The target is SSCRP, a small secreted cysteine-rich protein from the fungus Trichoderma: MLYGAASAAPLEGRSICLANFVGTNSEGGGGPGQAPLTYNDFGITITGGGKKFHHKMTEDADNGLFHRGVKGEKIGSKNGVKIHANWNYANNSWLGCYVKRNGHKYIGRVKSPEIHIGTVTVTEDHCTVHFPC

The starting binder is a 69-residue minibinder built from three helices: MNFENITPEELEKAKESVKGMSREQVKEQKEAVREANRKVAADLTEDNIDSLAFLATLLIALSEALKEM

A model of the two together, with the target as the first chain:
Amino acid sequence: MLYGAASAAPLEGRSICLANFVGTNSEGGGGPGQAPLTYNDFGITITGGGKKFHHKMTEDADNGLFHRGVKGEKIGSKNGVKIHANWNYANNSWLGCYVKRNGHKYIGRVKSPEIHIGTVTVTEDHCTVHFPC
Amino acid sequence: MNFENITPEELEKAKESVKGMSREQVKEQKEAVREANRKVAADLTEDNIDSLAFLATLLIALSEALKEM
Repeated sequence: MLYGAASAAPLEGRSICLANFVGTNSEGGGGPGQAPLTYNDFGITITGGGKKFHHKMTEDADNGLFHRGVKGEKIGSKNGVKIHANWNYANNSWLGCYVKRNGHKYIGRVKSPEIHIGTVTVTEDHCTVHFPC
Repeated sequence: MNFENITPEELEKAKESVKGMSREQVKEQKEAVREANRKVAADLTEDNIDSLAFLATLLIALSEALKEM
């Protein structure tokens, strides 16, 4: 069904869920001989099914990989999903994200707004996935 | 709502990180922190609000460093 999005039929009458992965990086400090301060925060929001689900994400073993299951009732769906995202610490951006639902994989798109200010930086990067609720 | 999440541990890390900065470096970074705070606050979300706690922590550390100069 998703492979023919321009010509999709039965799923067009179904709610479309949106998963939005957000990664933030904040950096400052770094006086002579001192390490800079860094802060990363990661979250997932799922909407579109009549319920809003938001959760702070933690990575597996500091490797930039994020995954978890989300029960269907939390997102207004009959089916649970598995969410996946991969963060690149070198560039402070998402490499990609996807949702698995009922045996199908829905690939996300990375969008990268950035905020850079002098010797202090704050960045915020998004990866979004559309999938049938 | 996360402005109250400045921890003593994070503040001590910030104080250590800014040690040795010149007065001019501290002033420059304080201005950068204020500008970053304004931009985050102008488009505040559940996903960027915790950046304000980081910026507040850094601002406190920089302000204390400046007072000791």

The binding site combines a flat, partly greasy strand surface with a glycine-rich loop. The loop runs through the target's Gly28 to Gly31 and on to Gln34 and Ala35. Beside it lie strand residues such as Thr24, Ser26, Leu37 and Tyr39, with Thr119, Val120 and Val122 close by. Lys52, His54 and His116 add charge and polarity around the edges.

In the starting model, the binder's helix 1 meets the loop through Ser17, helix 2 lies near Thr119 and Val120 with Gln29 at one end, and helix 3 sets Phe54 against Leu37 and Tyr39. Everything here, structures and changes in binding alike, was computed by a model judging predicted interfaces; nothing was measured in a laboratory.

The first mutant was E46V/L58R. In the starting design, Glu46, in the loop before helix 3, formed a salt bridge with the target's Lys52 and touched His54, while Leu58 on helix 3 rested against Gly28. The pair was computed to be strongly unfavorable, and the starting design stayed the running best. The mutant had no reliable predicted pose, so there are no new contacts to read. Val46 cannot form a salt bridge and Arg58 puts charge at a greasy position; either change could have contributed.

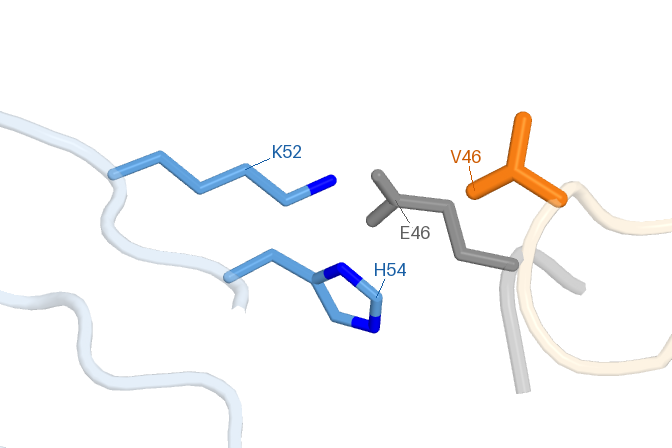
E46V, with the old side chain in gray, the new one in orange and the target's Lys52 and His54 in blue, laid onto the earlier design's pose. The close-ups each come from a single predicted structure, whose polar contacts are dashed; the text follows the consensus of the predictions, so the two can differ.

Next came S51L. Ser51 sits on helix 3, where its side chain hydrogen-bonded to the target's Ser26. The mutation was computed to be favorable, and it was carried forward. Leu51 lay against Thr24, Tyr39 and Val122, and its backbone hydrogen-bonded to Tyr39. The likely gain is greasy contact: a larger nonpolar side chain suits this patch better than a small polar one, even at the cost of a hydrogen bond.

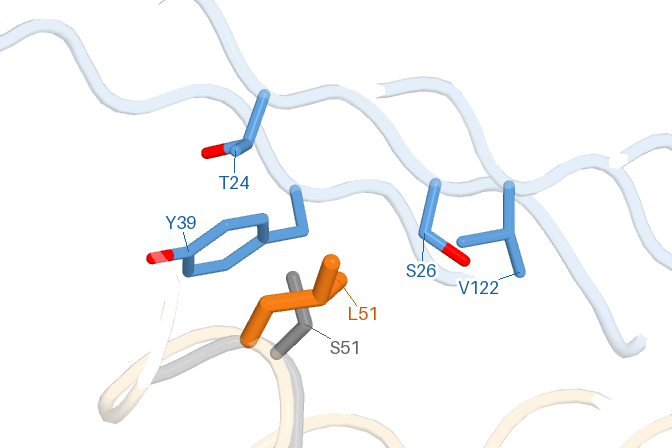
S51L beside the target's Thr24, Ser26, Tyr39 and Val122.

L58V trimmed the leucine on helix 3, which now made light contact with the target's Gly28, Gly29 and Leu37. On its own, this was computed to be strongly unfavorable against the running best, and it was dropped. Val58 still touched Leu37, but the whole pose shifted, and Ser17 lost its hydrogen bonds to Gly30 and Leu37. The smaller side chain probably fills this spot less well, though the contacts at position 58 alone don't explain so large a loss.

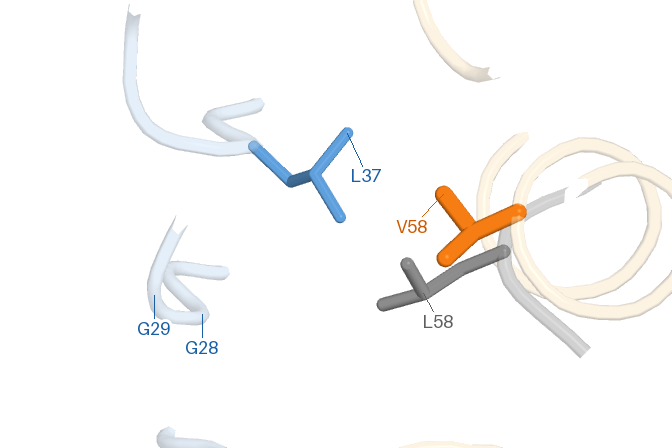
L58V beside the target's Gly28, Gly29 and Leu37.

V33A/D43N/A53R changed three positions at once. Val33 on helix 2 touched the target's Val120; Asp43, in the loop after that helix, and Ala53 on helix 3 had no steady target contact. The trio was computed to be favorable and became the running best. Ala33 made only slight contact with Val120, while Leu58 now reached that residue. Asn43 and Arg53 still touched nothing on the target. The contacts don't show which mutation helped, and no single one can take the credit.

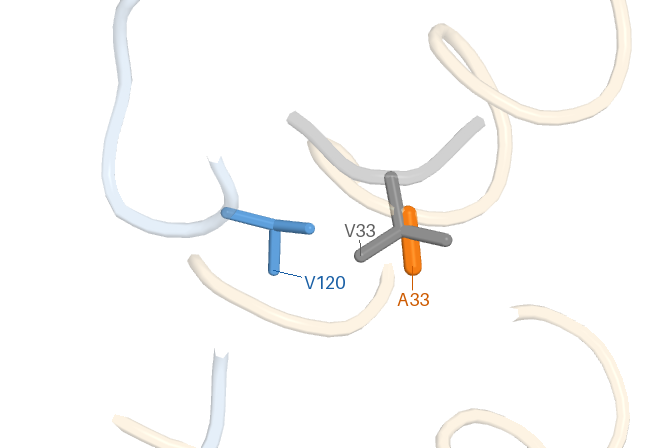
V33A beside the target's Val120.

In E16S/S17T/Q29H, the changes fell on the two helices nearest the glycine loop. Glu16 touched the target's Gln34. Ser17 hydrogen-bonded to Gly30 and Gly31 through its backbone, and to the backbones of Gly30, Ala35 and Leu37 through its side chain. Gln29 hydrogen-bonded to the backbones of Gly29 and Thr119. Together the mutations were computed to be unfavorable, and the running best was kept. Ser16 hydrogen-bonded to Gln34 and Thr17 kept most of its bonds, but His29 kept none of glutamine's. That loss may explain the result, though the three were not separated.

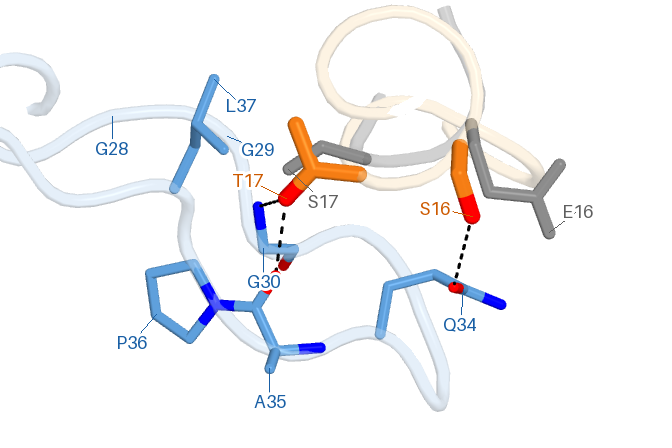
S17T and E16S near the target's glycine loop, with Gly30, Gln34, Ala35 and Leu37 among the residues drawn.

Q29I tested position 29 alone, replacing the same glutamine with a branched, nonpolar residue. It was computed to be strongly unfavorable, so glutamine stayed. No trustworthy pose came with the prediction. Isoleucine's side chain cannot hydrogen-bond, so the bonds to the backbones of Gly29 and Thr119 would have to go, which is a plausible cause.

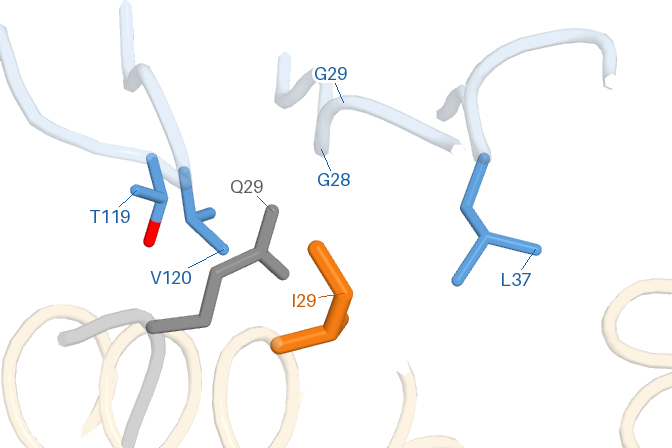
Q29I beside the target's Gly28, Gly29, Leu37, Thr119 and Val120.

V40I added a little bulk near the end of helix 2, at a residue with no steady target contact. It was computed to be roughly neutral, and the running best did not change. Ile40 also touched nothing on the target. Elsewhere, Met21 gained contact with Gly29 while Leu51 lost Val122. A small change between similar greasy side chains, away from the target, would be expected to matter little.

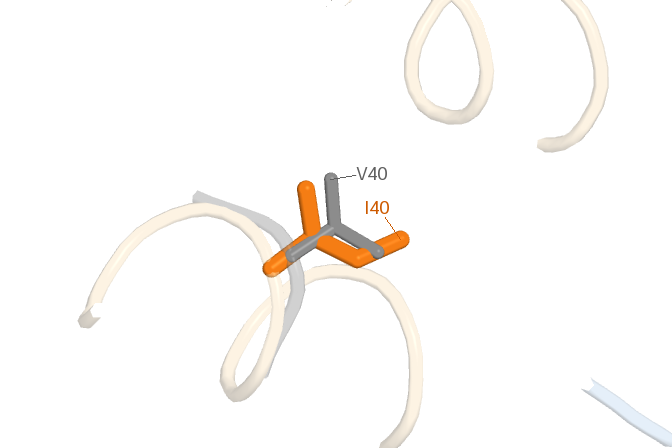
V40I, with no target residue close enough to be drawn.

A33V/E35Q/E46N returned valine to position 33 and removed two negative charges. Ala33 lay lightly against the target's Val120, Glu35 on helix 2 touched His116, and Glu46 held its salt bridge with Lys52 while touching His54. The trio was computed to be unfavorable and was not kept. Val33 made firmer contact with Val120, but Gln35 lost His116, and Asn46 kept only His54. The lost salt bridge is a reasonable suspect, but the three mutations can't be told apart.

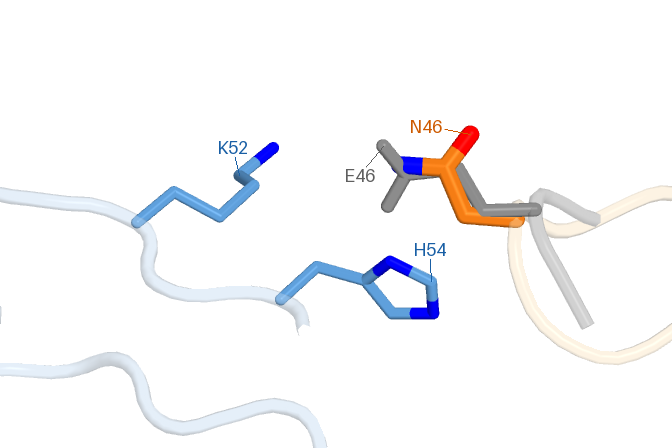
E46N beside the target's Lys52 and His54.

L58E put a negative charge where leucine lay against the target's Leu37 and Val120. This single mutation was computed to be strongly unfavorable, and leucine remained. The model gave no dependable pose for Glu58. A charged side chain is a poor partner for two greasy residues, which is probably the reason.

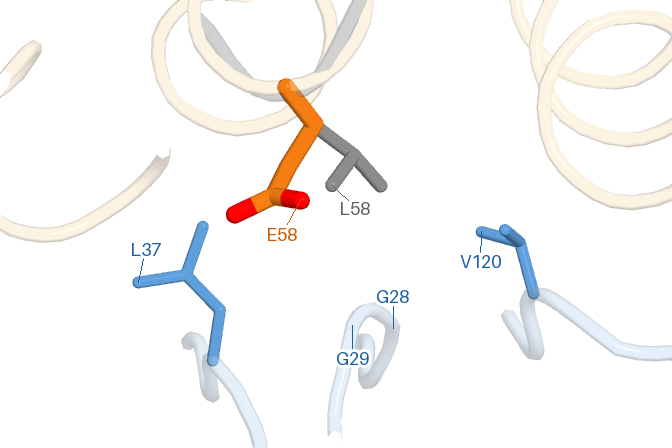
L58E, laid onto the earlier design's pose, beside the target's Gly28, Gly29, Leu37 and Val120.

Q29L returned to the start of helix 2, where Gln29 still bonded to the backbones of Gly29 and Thr119 and touched Gly28 and Val120. The mutation was computed to be strongly unfavorable, leaving the running best in place. Leu29 kept contact with Val120 but made neither hydrogen bond, and Leu58 lost both Leu37 and Val120. Leucine is close to glutamine in size, so the loss of polarity is the likelier problem.

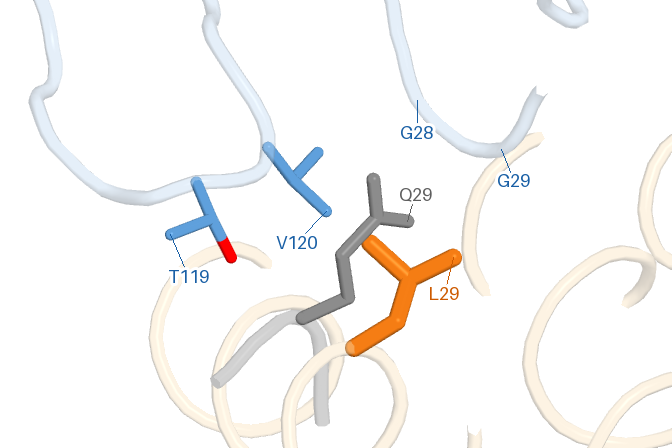
Q29L beside the target's Gly28, Gly29, Thr119 and Val120.

E35D/L55F/L58M joined one change on helix 2 to two on helix 3. Glu35 touched the target's His116, Leu55 lay lightly near Ser26 and Val120, and Leu58 rested on Leu37 and Val120. The combination was computed to be strongly unfavorable and was set aside. With no reliable pose, the contacts can't explain the result. All three side chains changed size or shape, and any of them could be responsible.

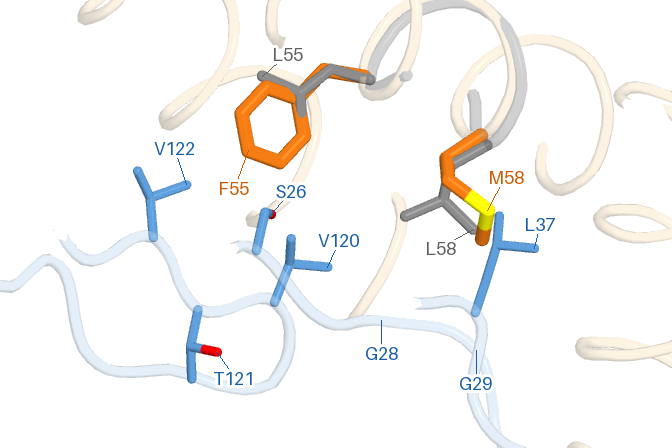
L58M and L55F, laid onto the earlier design's pose, near the target's Ser26, Leu37, Val120 and Val122.

K13M/L55S altered helix 1 and helix 3. Lys13 lay against the target's Leu37, and Leu55 was again in light contact with Ser26 and Val120. The pair was computed to be strongly unfavorable, so neither mutation was carried forward. No dependable pose was available. Serine gives up most of leucine's greasy surface, which may have hurt, but the effect of K13M remains unknown.

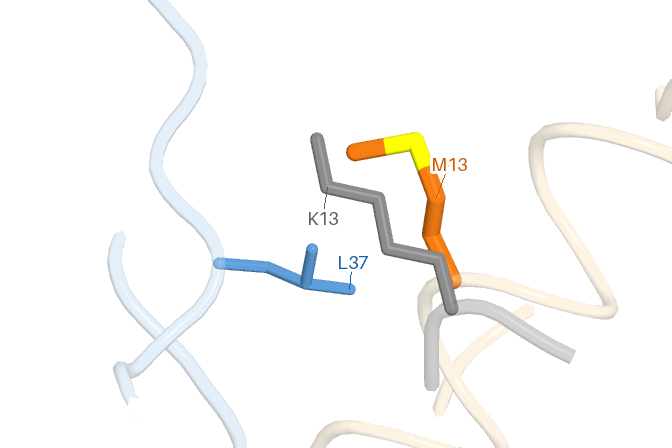
K13M beside the target's Leu37.

A36Q/D47H placed larger side chains on helix 2 and in the following loop. Ala36 sat lightly near the target's His116 and Val122, while Asp47 touched Val22. Together they were computed to be strongly unfavorable, and the running best stood. The pose was again unreliable. Glutamine is much bulkier than alanine and may not fit beside the target, but D47H could equally be at fault.

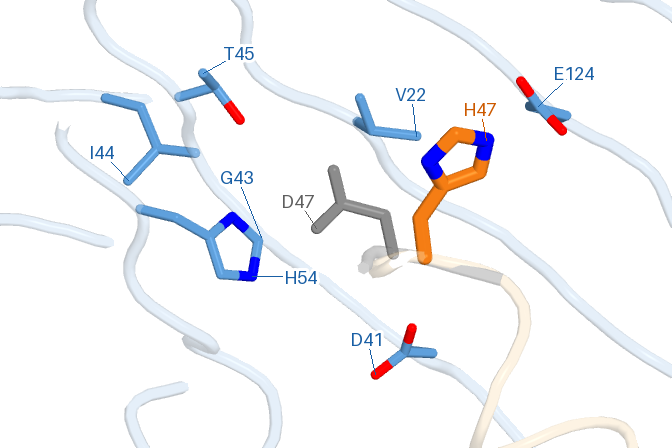
D47H near the target's Val22, His54 and Glu124, among other residues drawn.

Q29D kept position 29 polar but exchanged glutamine's neutral side chain for a shorter, negatively charged one. Alone, it was computed to be unfavorable, though less severely than isoleucine or leucine there, and glutamine was retained. Asp29 still hydrogen-bonded to the backbone of Gly29 and to Thr119, and touched Val120. Polarity seems to preserve part of the interaction, while the change in length or charge probably costs the rest.

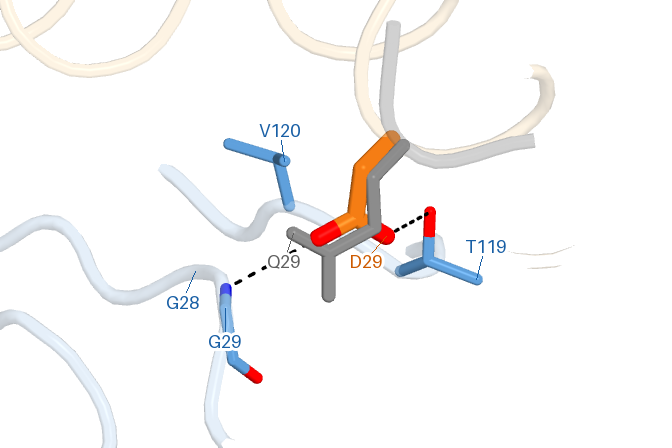
Q29D beside the target's Gly28, Gly29, Thr119 and Val120.

N37R/D50G changed helix 2 and the start of helix 3. Asn37 had no steady target contact. Asp50 touched the target's Tyr39 and formed a salt bridge with Lys56, but also sat close to the like-charged Asp41. The pair was computed to be favorable and became the new running best. Arg37 still touched nothing on the target, and Gly50 only grazed Tyr39. Relief from the repulsion by Asp41 may have outweighed the lost salt bridge, but the two mutations were not tested separately.

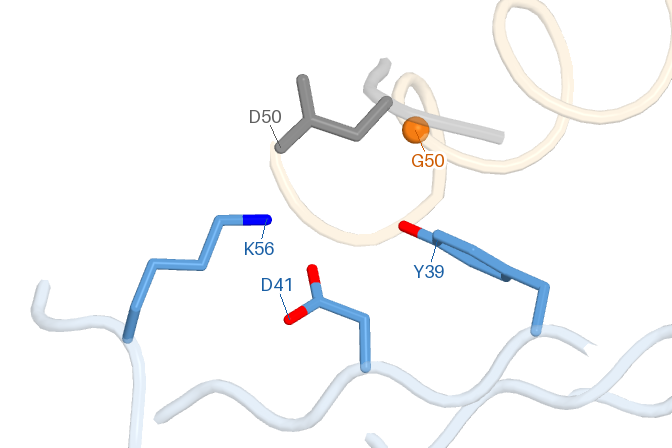
D50G beside the target's Tyr39, Asp41 and Lys56.

E16D/F54V/L55A shortened three side chains. Glu16 touched the target's Gln34, Phe54 lay against Ser26, Leu37, Thr38 and Tyr39, and Leu55 lightly met Ser26, Val120 and Val122. The trio was computed to be strongly unfavorable and was rejected. There was no reliable pose to inspect. Losing phenylalanine's broad aromatic surface is a likely contributor, but the other two mutations share the doubt.

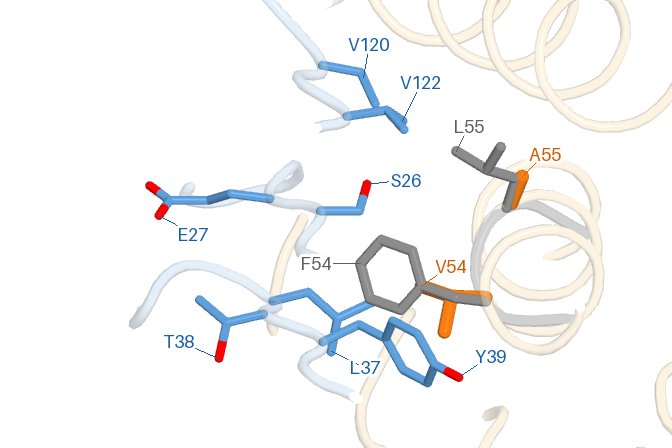
F54V and L55A, laid onto the earlier design's pose, near the target's Ser26, Leu37, Tyr39 and Val120.

A32Y put a large aromatic residue in the middle of helix 2, where alanine touched the target's Val120. It was computed to be about neutral, so alanine stayed. Tyr32 touched Gly118 and Val120, and its backbone hydrogen-bonded to His116. Meanwhile, Ser17 lost contact with Leu37 and Lys39 lost His116. The new contacts may simply have been offset by those losses.

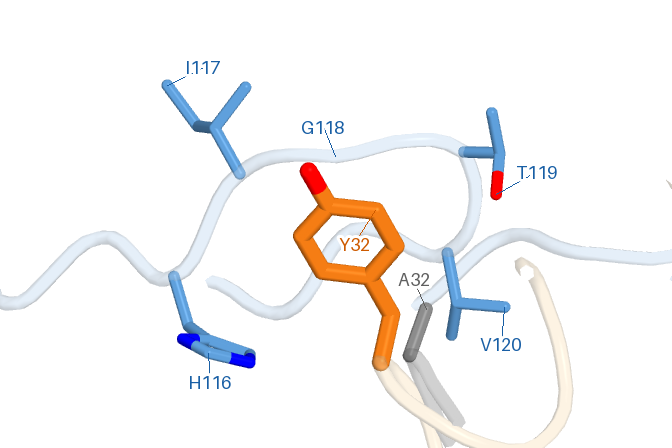
A32Y beside the target's His116, Gly118 and Val120, among other residues drawn.

V18S/K39L swapped polarity at two sites. Val18 on helix 1 lay lightly against the target's Gly29, and Lys39 on helix 2 touched His116. The pair was computed to be strongly unfavorable and was not adopted. Its pose could not be trusted. Serine is less greasy than valine and leucine lacks lysine's charge, but nothing shows which change mattered.

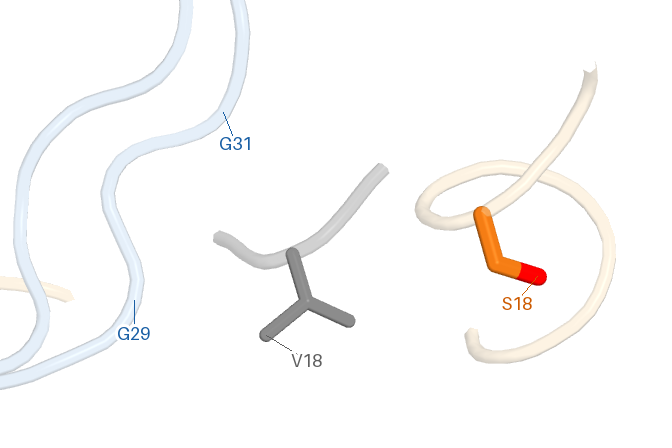
V18S, laid onto the earlier design's pose, beside the target's Gly29 and Gly31.

Q29M/L44P/G50N combined another nonpolar residue at position 29 with two changes further along. Gln29 still bonded to the backbones of Gly29 and Thr119, Leu44 had no steady target contact, and Gly50 only grazed Tyr39. The trio was computed to be strongly unfavorable, and the running best held. Met29 touched Gly28, Gly29, Thr119 and Val120 but made no hydrogen bonds. Asn50 touched Tyr39, and Pro44 touched nothing on the target. The lost bonds at position 29 fit the single mutants there, though proline or asparagine may also have done harm.

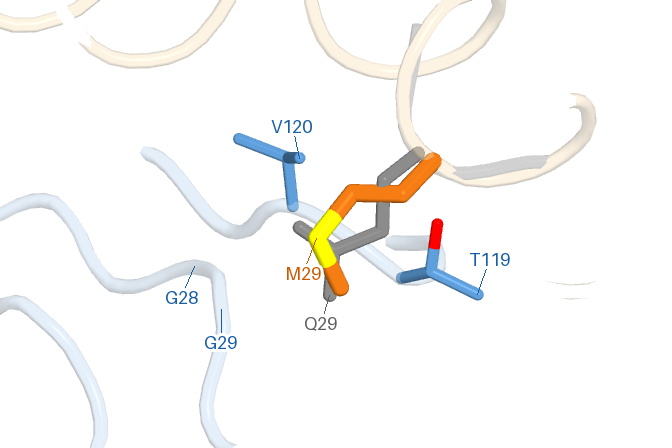
Q29M beside the target's Gly28, Gly29, Thr119 and Val120.

The overall best was therefore the N37R/D50G mutant, which also carried S51L and V33A/D43N/A53R. It was computed to be far more favorable than the starting design: MNFENITPEELEKAKESVKGMSREQVKEQKEAAREARRKVAANLTEDNIGLLRFLATLLIALSEALKEM

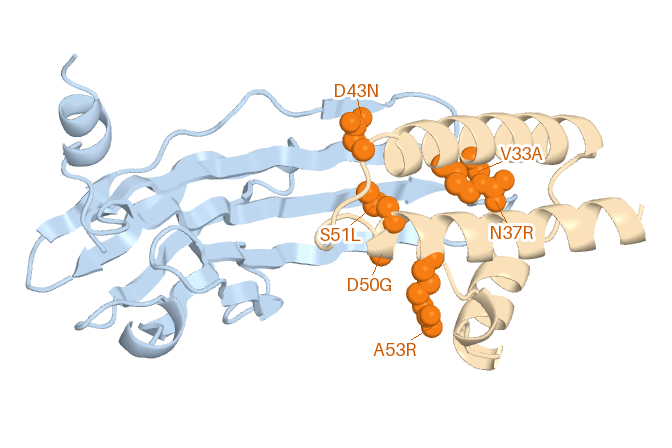
The whole final complex, with the target in pale blue, the binder in pale orange and the side chains that differ from the start as orange spheres.

The predictions favor a binder that treats this target as two neighboring surfaces. At the glycine loop, it needs polar side chains that can hydrogen-bond to exposed backbone. Position 29 is the clearest case: glutamine was favored over isoleucine, leucine and aspartate, each tested alone, and the mutants carrying histidine or methionine there also fared worse. Nonpolar residues are best avoided at this position, and being polar is not enough by itself. Ser17 makes a similar set of bonds and looks worth keeping, though its only replacement was tested alongside others.

Across the strands, helix 3 needs greasy side chains of the right size. Leucine at position 51 was favored over serine, and leucine at position 58 over valine and glutamate, all as single mutations. Phe54 and Leu55 appear to belong to the same surface, but the evidence for them comes from combined mutations. Charge or lost bulk at position 58 is the clearest thing to avoid here.

Around the edges, the advice is more tentative. Keeping Glu46 opposite the target's Lys52 makes sense, as does keeping negative charge away from Asp41, yet neither effect was isolated. Positions 32 and 40 tolerated the one larger side chain tried at each, with no predicted gain.